User: A tryptophan on a loop, flanked by helices and strands, marks this site on a Lactobacillales RelE/ParE family toxin from a type II toxin-antitoxin system. How does the nanobody meet it?

Target: MEKPEFEIFIRPNGHAEFLDFLGTLSQDDQDMVNGLIKAVEDVGMLHAIRKQWVKKLARNLYELRMSTDDTIQRVIYFHVAGPRYIITHGFTKKQEKTPRRQI

Starting nanobody: QLQLVESGGGLVQAGGSLRLSCTASGSNFDMGWFRQGPGKEREFVASIADDDGETYYVDSVKGRFTISRDNAKNTLYLQMNSLKSEDTAVYYCAAIEVRGGYVSLHWGKGTRVTVSS

Reply: With each chain numbered sequentially, that tryptophan is target W53, and binder D30, I96 and V103 rest against it. Binder D30 and D51 form salt bridges with target K51. Every structure and outcome here comes from a prediction model, without experimental confirmation.

User: Can a variant with Y to L at position 102 and V to A at position 103 out-bind the start?

Reply: No, it is predicted to tie, so the start stays. In CDR3, L102 keeps target R65 but trades M66 and a hydrogen bond to Q73 for I72. A103 loses target L36, retaining W53 and its backbone hydrogen bonds to R65 and S67.

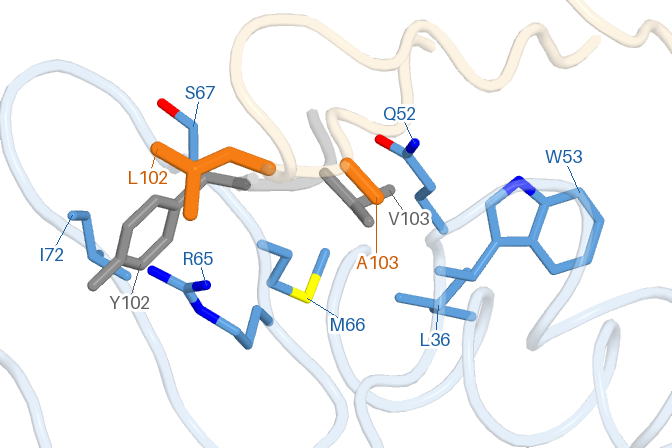
Y to L at position 102 and V to A at position 103 near target W53 and R65, with old side chains gray, new ones orange and target residues blue. In every panel, a dashed line is a polar contact in that particular model; the discussion ignores those that don't recur across predictions.

User: Is it true that D to T at position 51 with S to Y at position 104 leaves binding unaffected?

Reply: No, predicted binding drops sharply. D51 pairs with target K51, and S104 hydrogen-bonds to the backbone of target S67. The variant has no reliable placement, and neither substitution can be blamed alone.

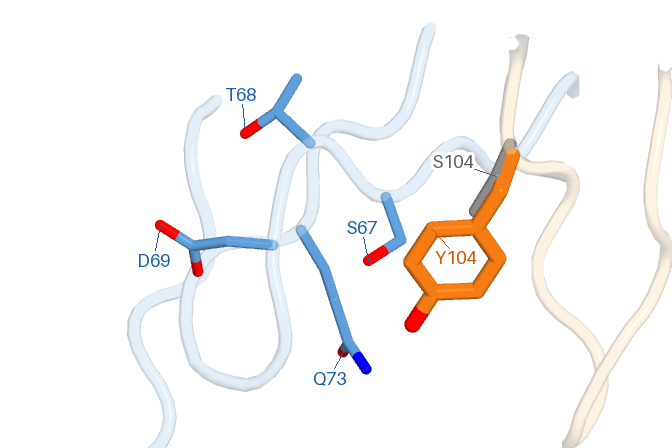
S to Y at position 104, laid onto the earlier pose near target S67 and D69.

User: V to A at position 103 alone: good idea or bad idea?

Reply: Bad idea; modelled binding drops. The new pose is uncertain, but alanine is probably too short to span target L36 and W53 as valine does.

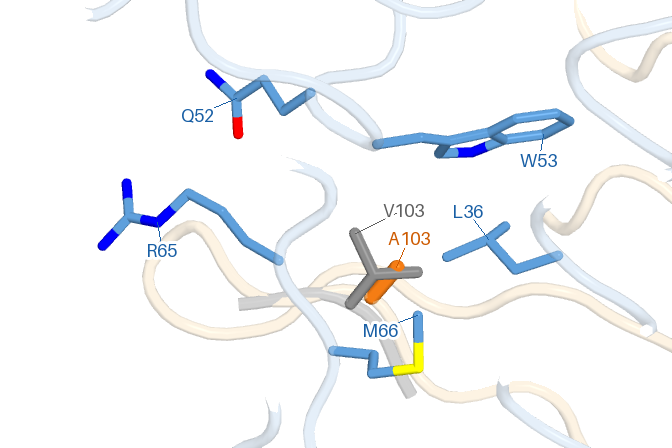
V to A at position 103 beside target L36 and W53.

User: Say we introduce A to H at position 49 and I to M at position 96. Gain, loss or no real change?

Reply: A large predicted loss, with no dependable pose. A49 in CDR2 grazes target H47, while I96 in CDR3 leans on target W53. Histidine may crowd its surroundings, or methionine may fit poorly; this step cannot separate them.

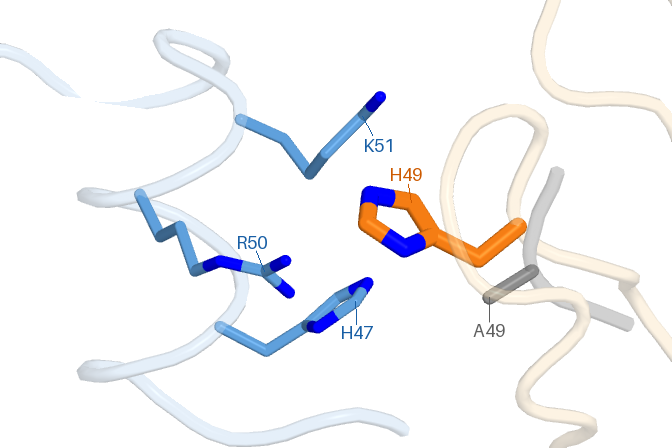
A to H at position 49 beside target H47, R50 and K51.

User: Can D to E at position 51 beat the start?

Reply: No, the prediction is a tie, and the start stays. The longer acid only brushes target K51, suggesting that the lost salt bridge is dispensable here.

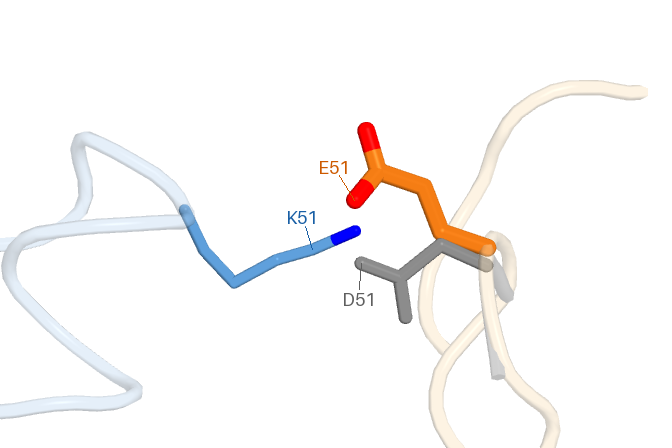
D to E at position 51 beside target K51.

User: Does Y to L at position 102 alone leave binding unaffected?

Reply: No, computed binding rises, making this the best design so far. Leucine again exchanges target M66 and Q73 for I72 while keeping R65. Its aliphatic side chain may suit I72, a benefit that A103 apparently cancels in the first step.

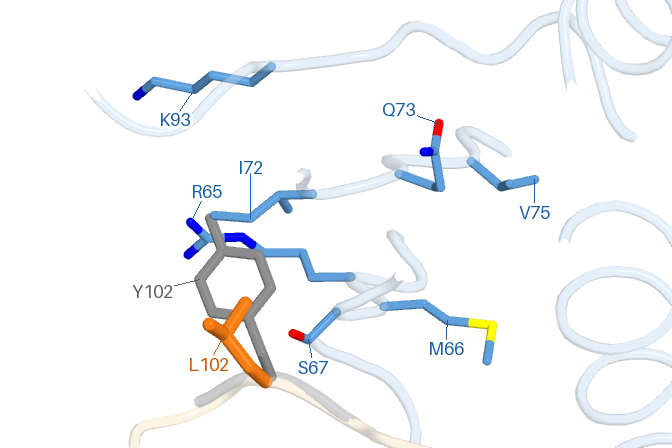
Y to L at position 102 among target R65, M66, I72 and Q73.

User: A to S at position 49: good idea or bad?

Reply: Good idea; predicted affinity rises, and S49 is kept. Serine lightly touches target K51 as well as H47, and a small hydroxyl plausibly suits these polar neighbours. Elsewhere, binder E41 gains a salt bridge to target K38 and binder L102 reaches target S67, so the benefit may be indirect.

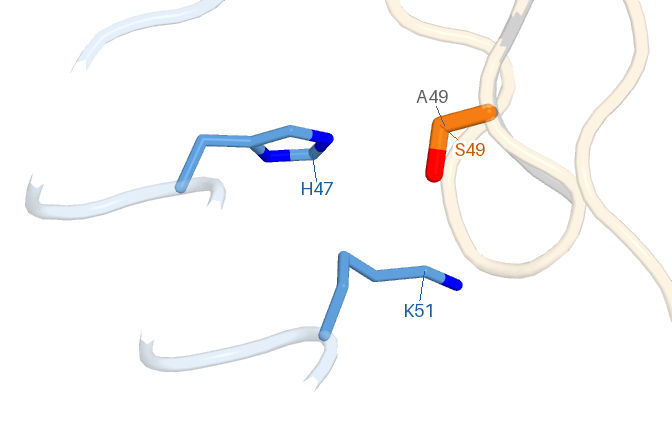
A to S at position 49 beside target H47 and K51.

User: Suppose we add Y to F at position 56. Gain, loss or no change?

Reply: A predicted gain, carried forward. Just past CDR2, the ring still lies against target V43 and H47 but gives up its hydrogen bond to H47. That hydroxyl seems unnecessary, though the contacts do not explain the improvement.

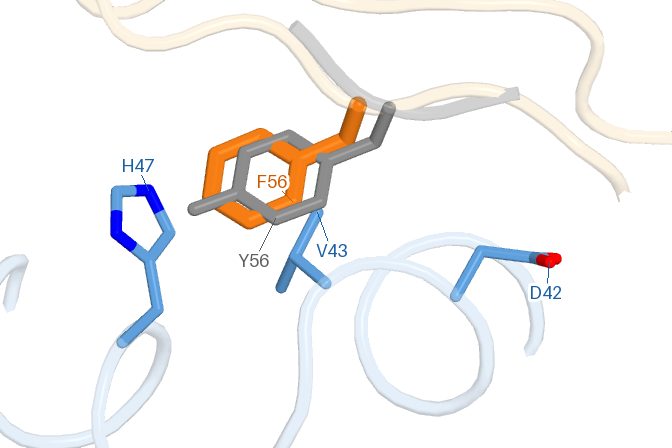
Y to F at position 56 beside target V43 and H47.

User: Can F to L at position 56 out-bind the best design so far?

Reply: No, it is predicted to fall far short. Leucine keeps target V43 but loses H47, and polar contacts elsewhere with target W53, R50 and K3 disappear. Both tyrosine and phenylalanine reach H47, so an aromatic ring probably matters.

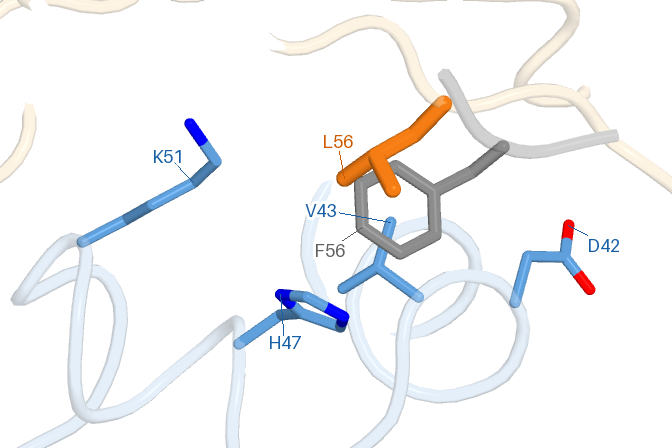
F to L at position 56 beside target V43 and H47.

User: Is binding unaffected by D to Q at position 51 with V to S at position 98?

Reply: No, it is expected to drop. D51 by now bridges target R50 and K51, whereas neutral glutamine finds no lasting partner. S98 keeps valine's contact with target Q52 and adds a hydrogen bond to its backbone. The lost charge is a plausible cause, but is not isolated.

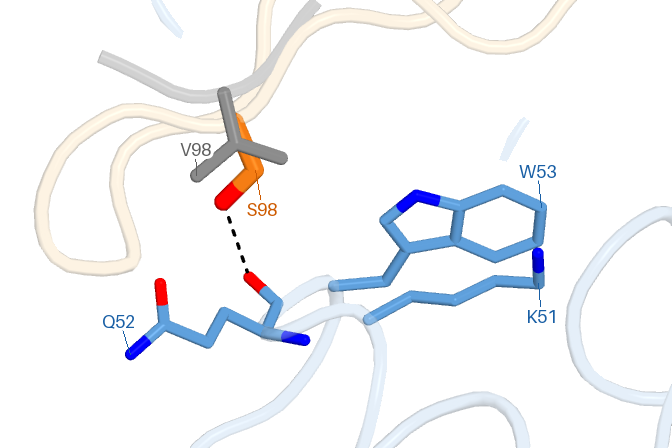
V to S at position 98 beside target Q52.

User: L to F at position 105: good idea or bad?

Reply: Bad idea; predicted binding weakens. This CDR3 residue keeps target M32 and G35 and adds L36, while binder V58 leaves target D42. The bulkier ring may nudge the nanobody out of its fit.

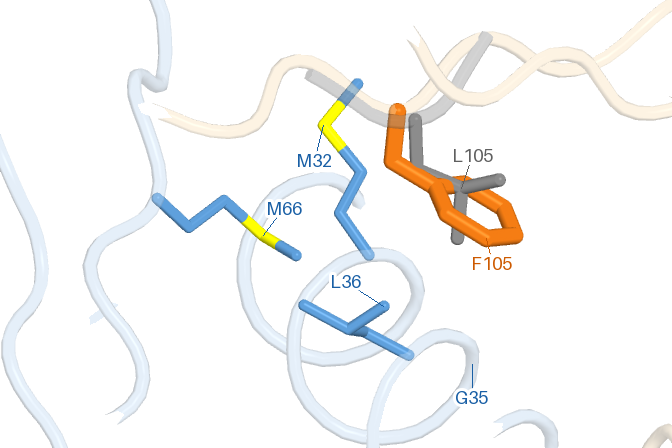
L to F at position 105 beside target M32, G35 and L36.

User: Say we combine I to Y at position 96 with L to Y at position 102. Gain, loss or no change?

Reply: A computed gain, and both are kept. Y96 extends beyond target W53 to L36 and A39. Y102 hydrogen-bonds to target R65, keeps I72 and swaps S67 for M66. Since leucine beats tyrosine at 102 earlier, fuller packing by Y96 is the likelier cause, though no variant isolates it.

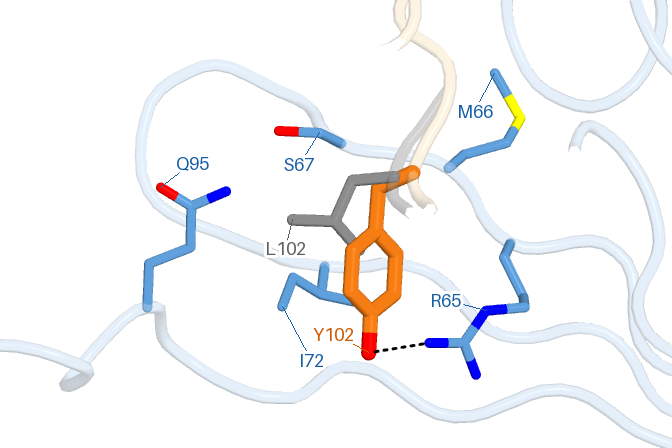
L to Y at position 102 among target R65, M66 and I72.

User: Can S to T at position 104 out-bind that design?

Reply: No, it ties in the prediction, so serine stays. Threonine preserves the hydrogen bond to the backbone of target S67 and also bonds to its side chain, without evident benefit.

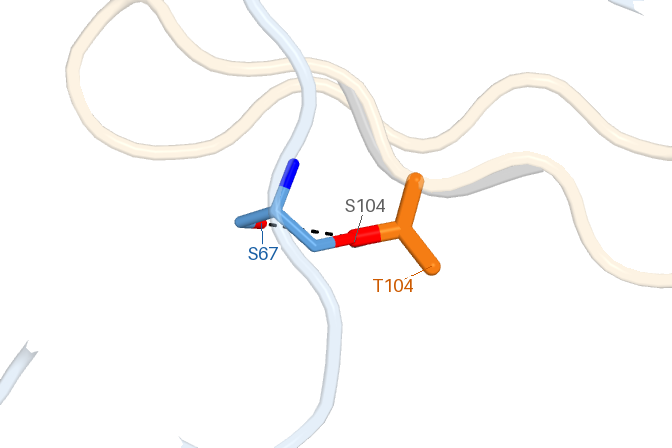
S to T at position 104 beside target S67.

User: Is it true that V to M at position 98 with V to W at position 103 makes no difference?

Reply: No, modelled binding falls steeply, and the variant cannot be placed with confidence. V98 rests on target Q52, and V103 nestles among target L36, W53 and M66. Tryptophan may overfill that space and disrupt the backbone pairing, though methionine could contribute.

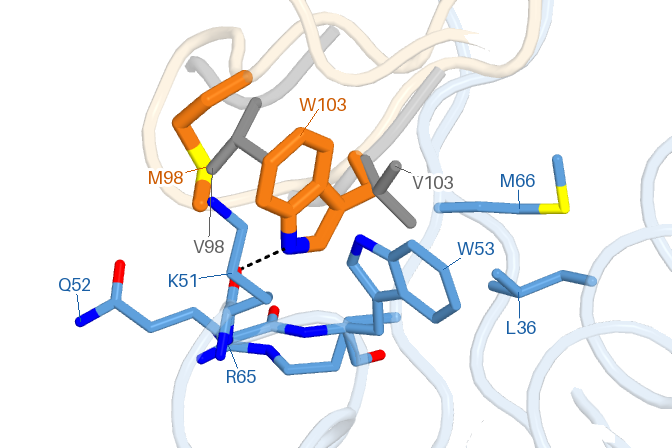
V to M at position 98 and V to W at position 103 near target L36, Q52 and W53.

User: Y to R at position 96: good idea or bad?

Reply: Bad idea; predicted binding plunges, leaving no trustworthy pose. Tyrosine covers nonpolar target L36, A39 and W53, where arginine's charge would probably be costly to bury, especially near target K51.

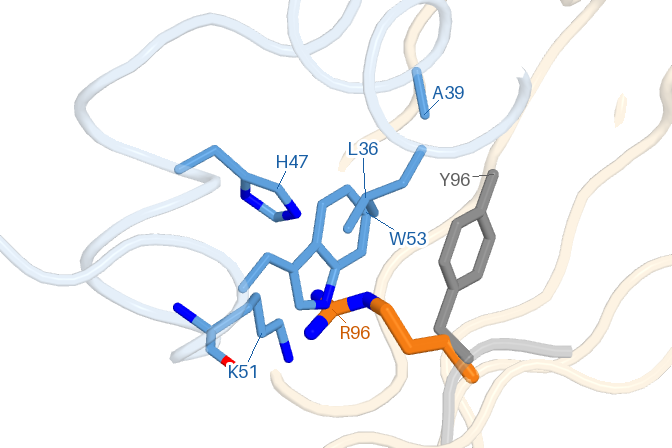
Y to R at position 96, laid onto the earlier pose near target L36, A39 and W53.

User: Suppose we make S to T at position 49 and S to F at position 104. Gain, loss or no change?

Reply: A large predicted loss, with the pose unresolved. In the best design so far, S49 hydrogen-bonds to target K51 and S104 to target S67. Threonine adds a branch, while phenylalanine replaces a hydroxyl with a ring. Both steps with an aromatic at 104 fare badly, suggesting crowding, but each includes another substitution.

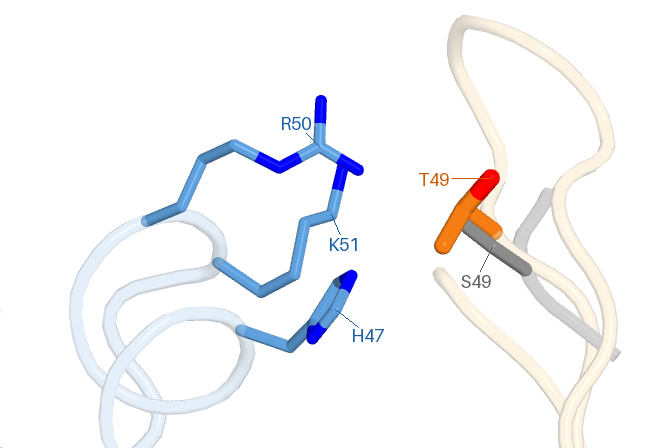
S to T at position 49 beside target H47, R50 and K51.

User: Which design is best overall?

Reply: The one carrying A to S at position 49, Y to F at position 56 and I to Y at position 96, with tyrosine restored at 102. It is predicted to bind far better than the start, through a confidently modelled interface.

Final nanobody: QLQLVESGGGLVQAGGSLRLSCTASGSNFDMGWFRQGPGKEREFVASISDDDGETFYVDSVKGRFTISRDNAKNTLYLQMNSLKSEDTAVYYCAAYEVRGGYVSLHWGKGTRVTVSS

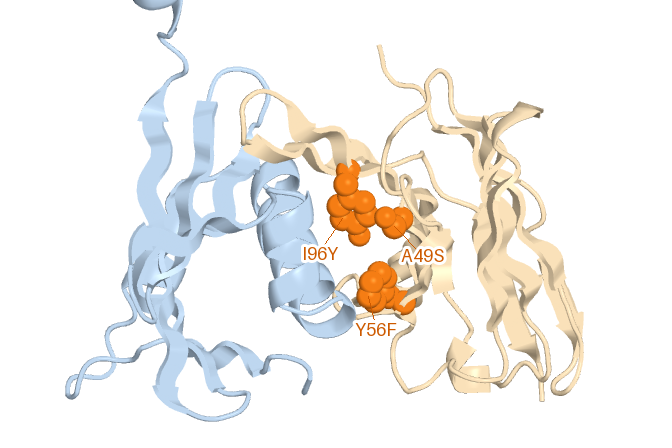
The final complex, with the target pale blue, the binder pale orange and side chains that differ from the start as orange spheres.

User: What does this target want from a binder?

Reply: The predictions favor tyrosine at binder position 96 over target L36, A39 and W53, and phenylalanine at 56 against target V43 and H47. Valine suits 103, where the backbone pairs with target R65 and S67. Leucine or tyrosine can serve at 102, and small hydroxyl side chains fit at 49 and 104, with serine the safest at 49. Around this core, acidic binder residues 30, 41, 50 to 52 and 59 complement the target's lysines and R50.

The predictions argue against arginine at 96, leucine at 56, alanine at 103 and phenylalanine at 105. Bulky side chains at 49, 103 or 104 and a neutral residue at 51 also look risky, although that evidence comes only from paired substitutions.